Target, putative pre-16S rRNA nuclease from Myxococcota: MRRLGIDHGERRVGLALSDETGTFAHPFETWDRKDPKQLVARIAELVEREEVGEIVVGLPLHLDGREGASARRARKLAEALRERTGRPVILWDERLSSLAAERALREGGVKAKDQKGLVDRVAAALLLSSYLDSRQEP

Starting nanobody, numbered sequentially from its first residue: QVQLVESGGGLVQAGGSLRLSCAASRSSLNIFVQGWYRQAPGKQRELVADIFYYGNGDYADSVKGRFTIARDNAKNTAYLQMNSLKPEDTAVYYCNALFIHRKLFLLWGQGTQVTVSS

Predicted structure:
């Protein structure tokens, strides 16, 4: 089944899609975060159009595992998506995905100005890739 | 090891065209994004265009309408079609690719010279 990964940031939402078999994650789009109801509606349209079977929402815990405001917003988004789409919605630990995306680009020599729009959807793809790897058996 | 192999650079008159290619040495890589950058003498390296697995390419303002980026996902190869070339397009052009293999890696090609004469 195809899966959608969502990195729900403060200003932007990073999106990633898997292939139809749910094996490989790829960065998809970055959206400006406006209104929560509009976001949920727009994601629901994407879910139908791309025939998404499962949604993975990043859970941005503090490094010590505690939840803050961002994690609570992620949980609220997940509930709204379950209700609106009727699809399974998984919260997945993403504590380091955005930092890893930024580090890889910076250490590879991509200047901060050239990273615009890359980091959010790469982070979503890392998040989704991590989830997909956890579903594969040895 | 994975390498990016660039080709297609050279000398061309203003108004002419060139097509750059950037092929990954392994076609099985999960490449998130491929990009083209350029660096003219005495200047900082700048993004020219990049392209994700999904979607259309994105371009620097200075090249919009003249350059087109495309990728062949099956071959892990990116192409930069450069039309209506100007002397200010003269630079070393570098491709890069961000891919995942256990973790994220960013690779750069060796660079290819593009020289546009008046």
């Amino acid at each position: 089944m195809r899966r959608l990964g969502i990195d729900h940031g403060e200003r932007r939402v990073g999106l990633a899609l898997s292939d139809e078999t749910g094996t490989f994650a790829h960065p998809f789009e970055t959206w400006d975060r406006k209104d929560p109801k509009q976001l949920v509606a727009r994601i629901a349209e994407l879910v139908e159009r791309e025939e998404v079977g499962e949604i993975v929402v990043g859970l941005p815990l503090h490094l010590d595992g505690r939840e803050g405001a961002s994690a609570r917003r992620a949980r609220k988004l997940a509930e709204a998506l379950r209700e609106r789409t009727g699809r399974p919605v998984i919260l997945w630990d993403e504590r380091l995905s955005s930092l890893a995306a930024e580090r890889a680009l910076r250490e590879g020599g991509v200047k901060a100005k050239d990273q615009k729009g890359l980091v959010d959807r790469v982070a979503a793809a890392l998040l989704l890739s991590s989830y997909l790897d956890s579903r594969q058996e040895p | 090891q994975v390498q990016l192999v660039e080709s297609g650079g050279g000398l061309v008159q203003a108004g002419g065209s060139l097509r750059l290619s950037c092929a990954a040495s392994r076609s099985s890589l999960n490449i998130f994004v491929q990009g083209w950058y350029r660096q003219a003498p005495g200047k900082q390296r700048e993004l020219v265009a990049d392209i994700f697995y999904y979607g259309n390419g994105d371009y620097a303002d200075s090249v919009k309408g003249r350059f087109t980026i495309a990728r062949d996902n099956a071959k892990n190869t990116a192409y930069l079609q450069m039309n209506s070339l100007k002397p200010e397009d003269t630079a070393v052009y570098y491709c890069n690719a961000l891919f995942i293999h256990r973790k994220l890696f960013l690779l750069w090609g060796q660079g290819t010279q593009v020289t546009v004469s008046s």

The structures here are models, and every effect on binding is a computed judgement of how well a predicted interface holds up, not a measurement.

### I31->V with L104->Y

The starting nanobody is the first template. This mutant pairs I31->V in CDR1 with L104->Y in CDR3, and its modelled interaction is far weaker, so the template stays. In the template, I31 only grazes the target's H26, while L104 packs against A101, A104, V122 and L126, a nonpolar patch on the target's helices. The model cannot place either new side chain reliably, so the new contacts are unknown. One plausible reason is that tyrosine is too large for the space leucine fills.

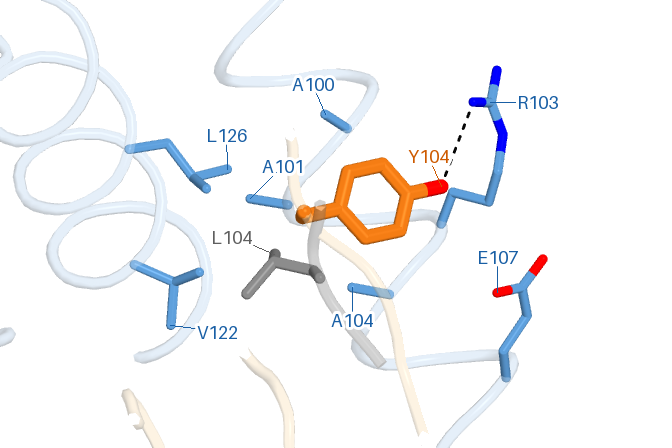
Close-up of L104->Y, with the old side chain in gray, the new one in orange and target residues including A101, A104, V122 and L126 in blue. Here and below, any dashes link polar atoms that lie close in one sampled model; the text goes by what most predictions agree on, which may be fewer bonds.

### N30->T with F32->M

Both mutations, N30->T and F32->M, fall in CDR1, and together they come out far behind in the prediction. The template is unchanged. Its N30 side chain hydrogen-bonds to H26 and to the backbone of A25, both on a target strand, and F32 packs on P27, V122 and A125. No dependable placement emerges for T30 or M32. Methionine is nonpolar but has no aromatic ring, which may matter at position 32, though the pairing leaves the blame unassigned.

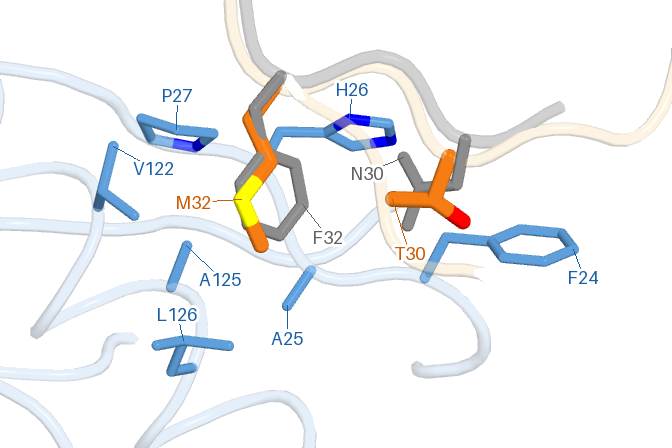
Close-up of N30->T and F32->M beside the target's A25, H26, P27, V122 and A125.

### N30->R with L98->F

Here N30->R in CDR1 joins L98->F in CDR3. The pair is computed to be strongly unfavorable, and the template carries on. It loses the N30 hydrogen bonds to H26 and the A25 backbone as modelled in the template, along with the packing of L98 on the target's V122. What replaces them cannot be read from the model. Both newcomers are bulkier than the residues they replace, so crowding is a reasonable guess, but no more than that.

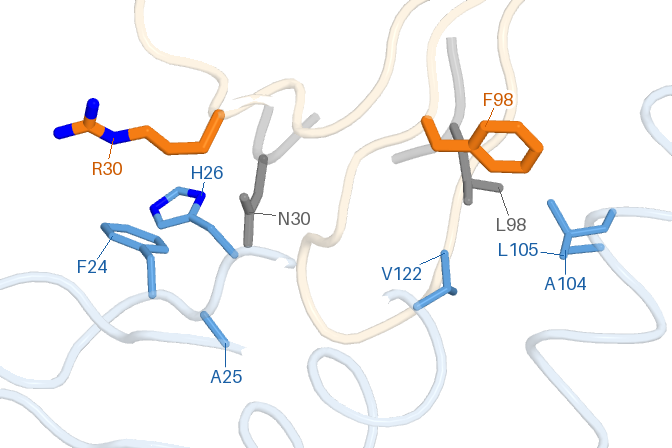
Close-up of N30->R and L98->F, with the target's A25, H26, A104, L105 and V122 drawn.

### N30->H with Y53->T

This mutant combines N30->H with Y53->T in CDR2, and it is expected to reduce affinity by a large margin. The template is kept. N30 and Y53 both meet the target's H26 there, the first by hydrogen bond and the second by packing. The prediction is too uncertain to show what H30 and T53 do instead. Threonine is much smaller than tyrosine and lacks its ring, so weaker cover over H26 is one possible explanation.

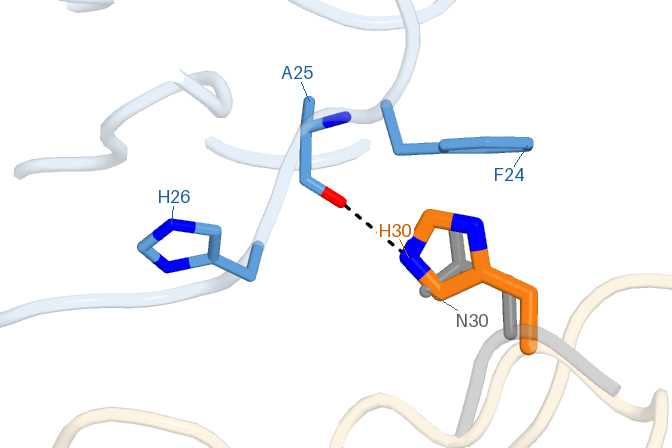
Close-up of N30->H near the target's F24, A25 and H26.

### N30->L with Y54->W

N30->L is tested alongside Y54->W in CDR2. The modelled interaction gets much weaker, and the template remains in place. Its Y54 packs on L17, H26 and F28, all on the target's strands, next to the hydrogen bonds of N30. Neither L30 nor W54 settles into a position worth interpreting. Leucine's side chain cannot form hydrogen bonds, which probably hurts at position 30; whether tryptophan does harm of its own is not separable here.

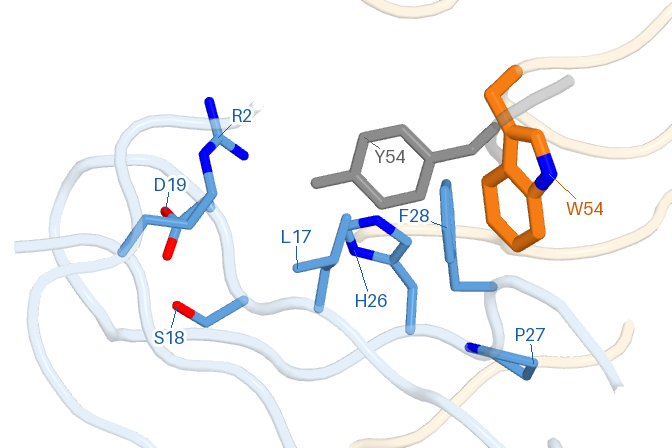
Close-up of Y54->W, with the target's L17, S18, H26, P27 and F28 drawn.

### L104->K with L106->F

Two CDR3 mutations, L104->K and L106->F, give a mutant that lands far behind in the prediction, leaving the template as it was. L104 sits on A101, A104, V122 and L126, while L106 packs on G108 of the target. The new contacts are not predicted with any certainty. Lysine brings a positive charge to a nonpolar patch, a likely penalty, but the larger ring at position 106 could also contribute.

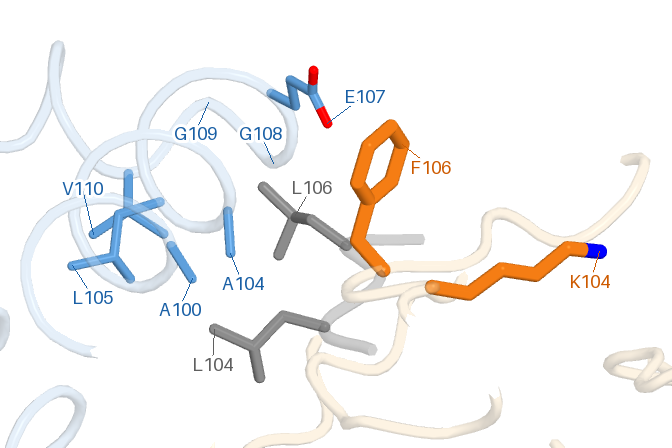
Close-up of L104->K and L106->F around the target's A100, A104, L105, G108 and V110.

### Y53->N with Y54->Q

Neighboring CDR2 tyrosines change together in Y53->N and Y54->Q. This is computed to be very unfavorable, and the template does not move. Y53 packs on the target's H26, and Y54 covers L17, H26 and F28. The replacements have no reliable modelled placement. Both are polar and neither is aromatic, so the likely cost is the loss of ring packing on this strand surface; the pair cannot say which tyrosine matters more.

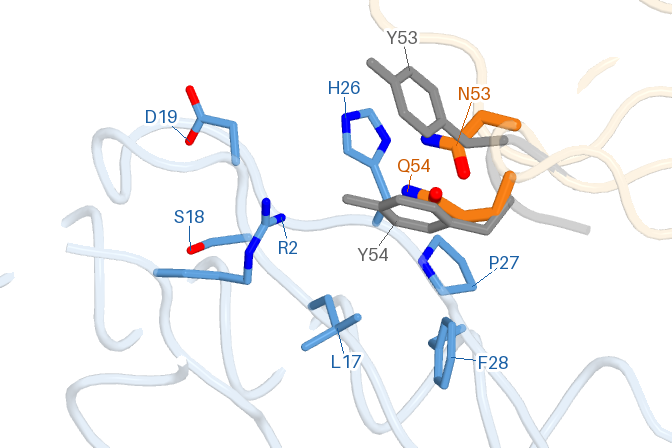
Close-up of Y53->N and Y54->Q laid onto the earlier design's pose, beside the target's L17, S18, H26 and F28.

### Y53->F with L98->R

Y53->F comes with L98->R, and affinity is expected to fall sharply. The template holds. In it, Y53 packs on H26 and L98 packs on V122, a nonpolar residue on a target helix. Again the model offers no trustworthy contacts for the new side chains. The arginine is the more obvious suspect, because it puts a charge where leucine meets valine, yet the phenylalanine is never tested without it.

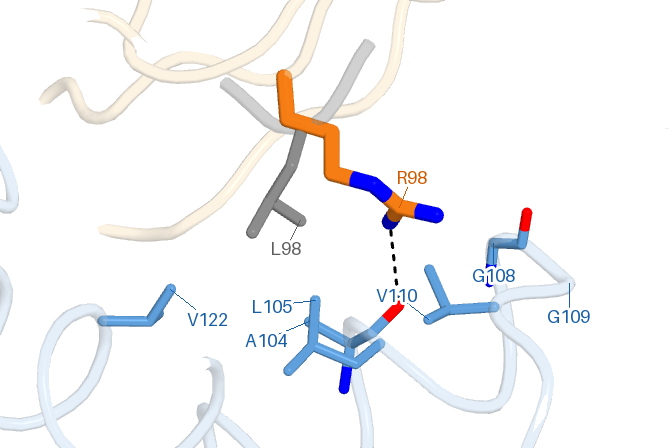
Close-up of L98->R near the target's A104, L105, G108, V110 and V122.

### F32->W with L106->V

This mutant carries F32->W in CDR1 and L106->V in CDR3. It comes out ahead in the prediction and becomes the new template. W32 keeps the packing on P27, V122 and A125, extends it to H26 and L126, and adds a side-chain hydrogen bond to the backbone of A25. V106 still packs on G108 and now also touches L105 and V110. Elsewhere, V33 gains packing on L118 and D58 a salt bridge with R121, while L104 loses A101. Tryptophan's larger aromatic surface, with an N–H able to hydrogen-bond, probably helps, but L106->V may share the credit.

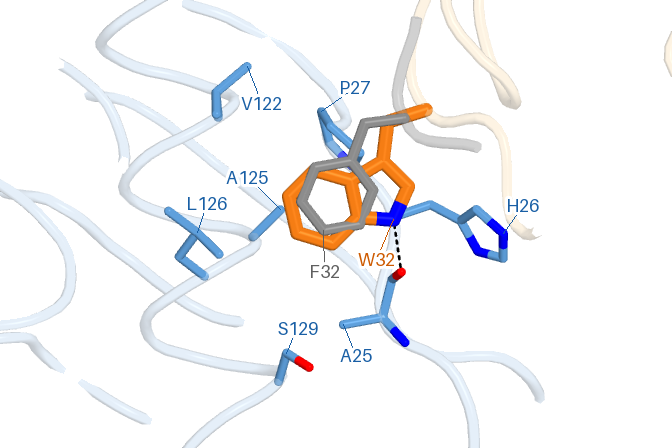
Close-up of F32->W with the target's A25, H26, P27, V122, A125 and L126.

### L98->V with L104->I

Two conservative CDR3 mutations, L98->V and L104->I, leave the predicted affinity about level, so the template is not replaced. L98 packs on L105 and V122 in the template; V98 keeps only L105. I104 holds L104's contacts with A104 and L126 and picks up A101. All four side chains are nonpolar and similar in size, which fits the flat outcome.

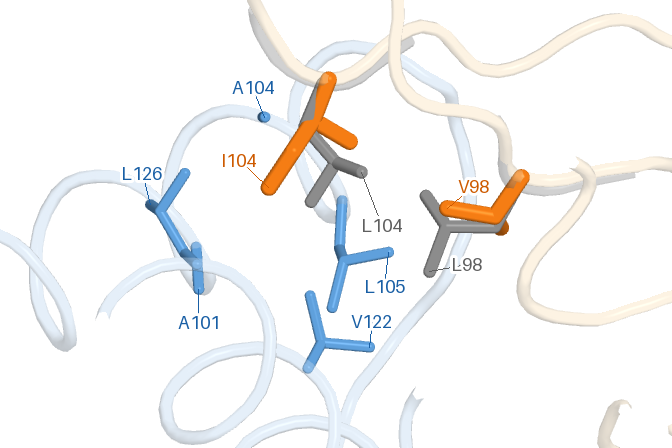
Close-up of L98->V and L104->I beside the target's A101, A104, L105, V122 and L126.

### Y53->S with L104->I

Y53->S in CDR2 is now combined with the same L104->I. The modelled interaction gets weaker, and the template stays. Y53 packs on H26, whereas S53 hardly reaches it. I104 matches leucine's contacts with A104 and L126, but L98, itself unmutated, loses V122. Since L104->I is also present in the level mutant before this one, the shrunken contact at position 53 is the likelier cause, though not a proven one.

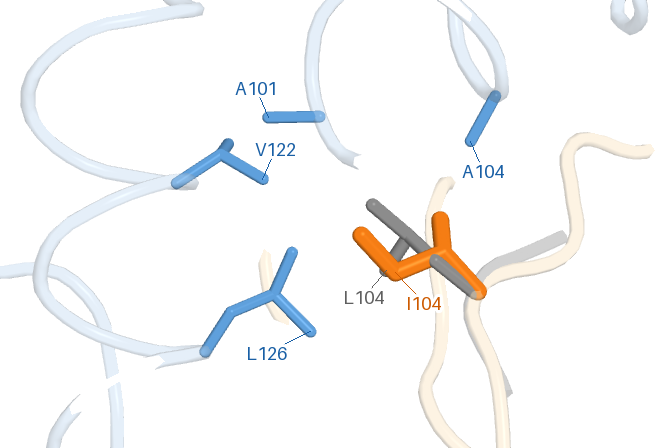
Close-up of L104->I with the target's A101, A104, V122 and L126.

### Q34->M with F52->T

Q34->M in CDR1 and F52->T in CDR2 make a mutant that is computed to be favorable, and it becomes the template. Position 34 has no steady target contact before or after. F52 packs on P27, L118 and R121; T52 packs on P27 and F28 instead. Around them, V33 gains P27, the backbone of R45 hydrogen-bonds to K113, and D50 forms a salt bridge with R121, while L98 loses V122. The smaller threonine may leave R121 freer to pair with the oppositely charged D50, but the effect of Q34->M is not isolated.

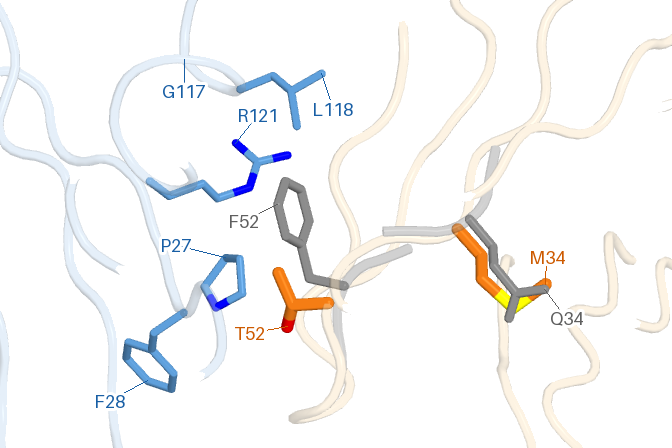
Close-up of Q34->M and F52->T near the target's P27, F28, L118 and R121.

### V33->F with Y54->D

With V33->F in CDR1 and Y54->D in CDR2, the mutant falls far behind in the prediction, and the template is retained. F33 keeps V33's packing on P27 and L118 and adds R121. Y54, however, packs on L17, H26 and F28 and hydrogen-bonds to the backbone of L17, while D54 keeps only a hydrogen bond to H26. The R45 bond to K113, the D50 salt bridge with R121 and T52's packing on P27 disappear too. A short, charged aspartate cannot replace tyrosine's nonpolar packing, which probably accounts for part of the drop.

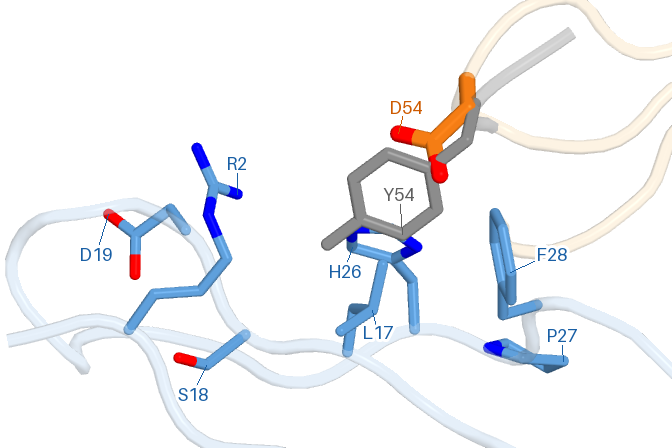
Close-up of Y54->D with the target's L17, S18, H26, P27 and F28.

### I31->S with N96->Y

I31->S in CDR1 and N96->Y in CDR3 are expected to reduce affinity greatly, and the template goes on unchanged. S31 loses I31's faint touch on H26, while Y96 packs on V110, which N96 only brushes. Other residues gain contacts as well: Y37 with Q115, L98 with V122 and V106 with V110. Against that, V33 and T52 lose P27, and the R45 bond to K113 is gone. This mixed balance does not explain so large a drop.

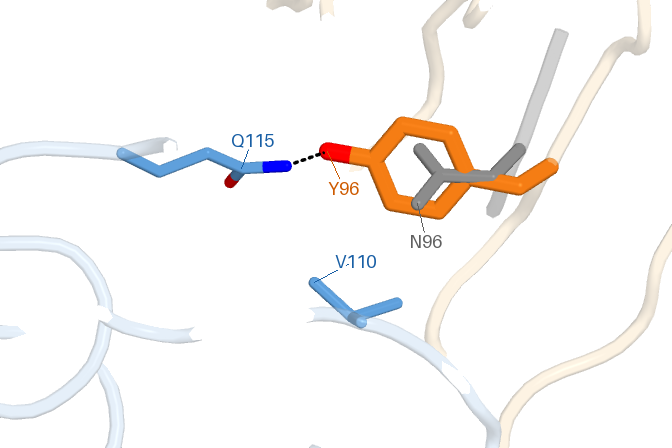
Close-up of N96->Y beside the target's V110 and Q115.

### N30->K with L104->F

N30->K and L104->F together give a weaker modelled interaction, so the template is kept. N30 hydrogen-bonds to H26; K30 loses that bond and merely skims F24. F104, by contrast, packs on A104, L105 and V122, where L104 reaches only A104. More packing in CDR3 therefore does not rescue the mutant, and the missing hydrogen bond is a plausible reason.

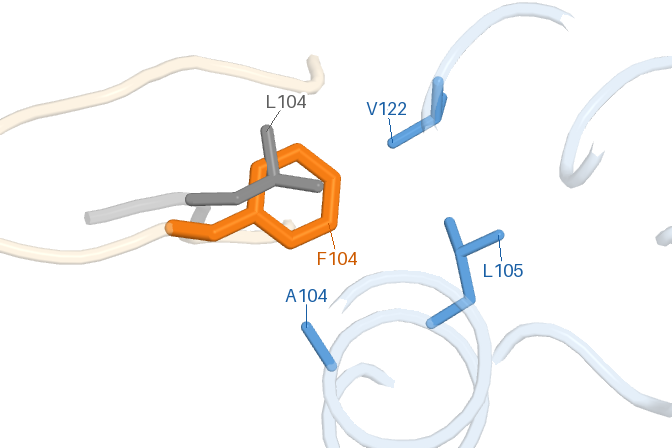
Close-up of L104->F with the target's A104, L105 and V122.

### Y53->H with N56->R

Both mutations, Y53->H and N56->R, are in CDR2, and the prediction barely distinguishes this mutant from the template, which stays. H53 packs on H26 as Y53 does. N56 packs on F28 and E29; R56 gives up F28 but forms a salt bridge with E29. The opposite charges suit each other, and the lost packing may offset that gain.

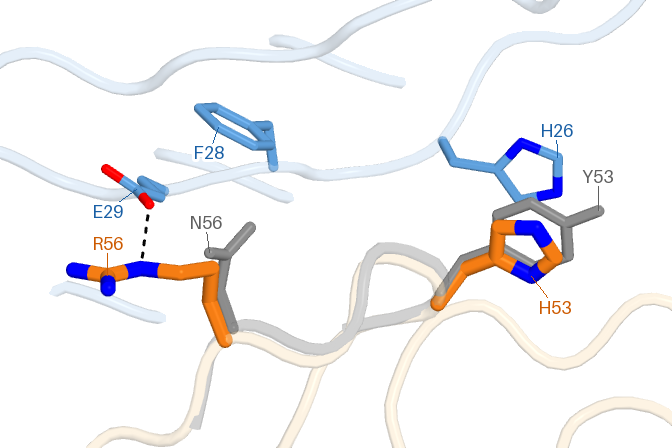
Close-up of Y53->H and N56->R near the target's H26, F28 and E29.

### V33->I with Y53->S

V33->I in CDR1 joins a second appearance of Y53->S, and this mutant comes out ahead in the prediction, replacing the template. I33 keeps the packing on P27 and L118. S53 trades tyrosine's packing on H26 for a hydrogen bond to it, unlike the earlier S53, which hardly touches that residue. W32 loses V122. Serine's small polar side chain seems to suit H26 when it sits close enough to bond, but the gain cannot be divided between the two mutations.

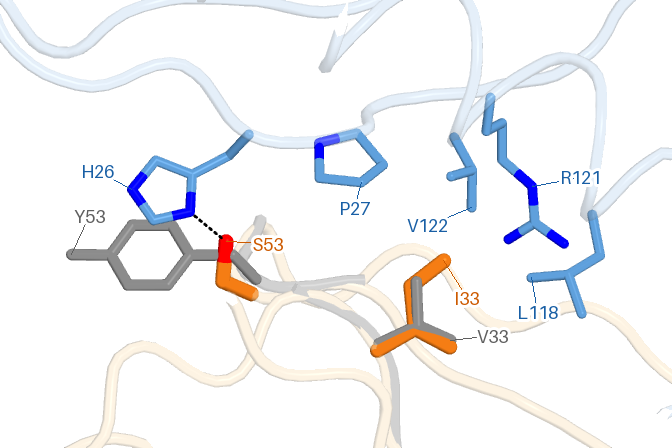
Close-up of V33->I and Y53->S with the target's H26, P27, L118, R121 and V122.

### The design that results

This last mutant is the overall best, and its predicted interaction is far stronger than that of the starting nanobody. It carries F32->W, V33->I, Q34->M, F52->T, Y53->S and L106->V: QVQLVESGGGLVQAGGSLRLSCAASRSSLNIWIMGWYRQAPGKQRELVADITSYGNGDYADSVKGRFTIARDNAKNTAYLQMNSLKPEDTAVYYCNALFIHRKLFVLWGQGTQVTVSS

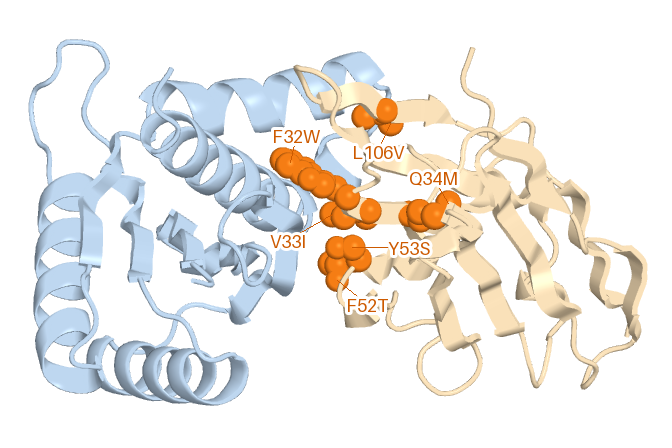
The whole modelled complex, with the target in pale blue, the binder in pale orange and the side chains that differ from the start as orange spheres.

### What this target wants from a binder

The predictions favor a binder that grips the target's strand from L17 to F28 with CDR1 and CDR2 while CDR3 rests on the nonpolar helix surface around A104 and L105. Position 32 calls for a large aromatic: tryptophan packs on H26, P27, A125 and L126 and bonds to the A25 backbone, whereas methionine appears only in a losing pair. Position 33 suits a medium nonpolar side chain against P27 and L118. Tyrosine at 54 looks worth keeping, since tryptophan, glutamine and aspartate all sit in much weaker mutants, each with a partner mutation.

Position 30 is best left as asparagine. Five replacements all accompany losses, although none is tested alone and N30 is no longer among the final design's main contacts. Position 53 depends on context: serine falls behind in one template and comes out ahead in another, where it bonds to H26, and histidine is neutral in its pair.

Small threonine at 52 accompanies the salt bridge between D50 and R121, a pairing worth protecting, as are the R45 bonds to G109 and K113. In CDR3, positions 98 and 104 favor medium nonpolar side chains. Leucine serves at both, and valine at 98 with isoleucine at 104 is about as good. Charged or bulky aromatic replacements at either position occur only in losing mutants. Valine at 106 belongs to a winning pair and packs on G108.

The main things to avoid, then, are charge against the helix patch, loss of the tyrosine ring at 54, and judging a mutation by contact count alone, since some mutants gain contacts and still come out behind.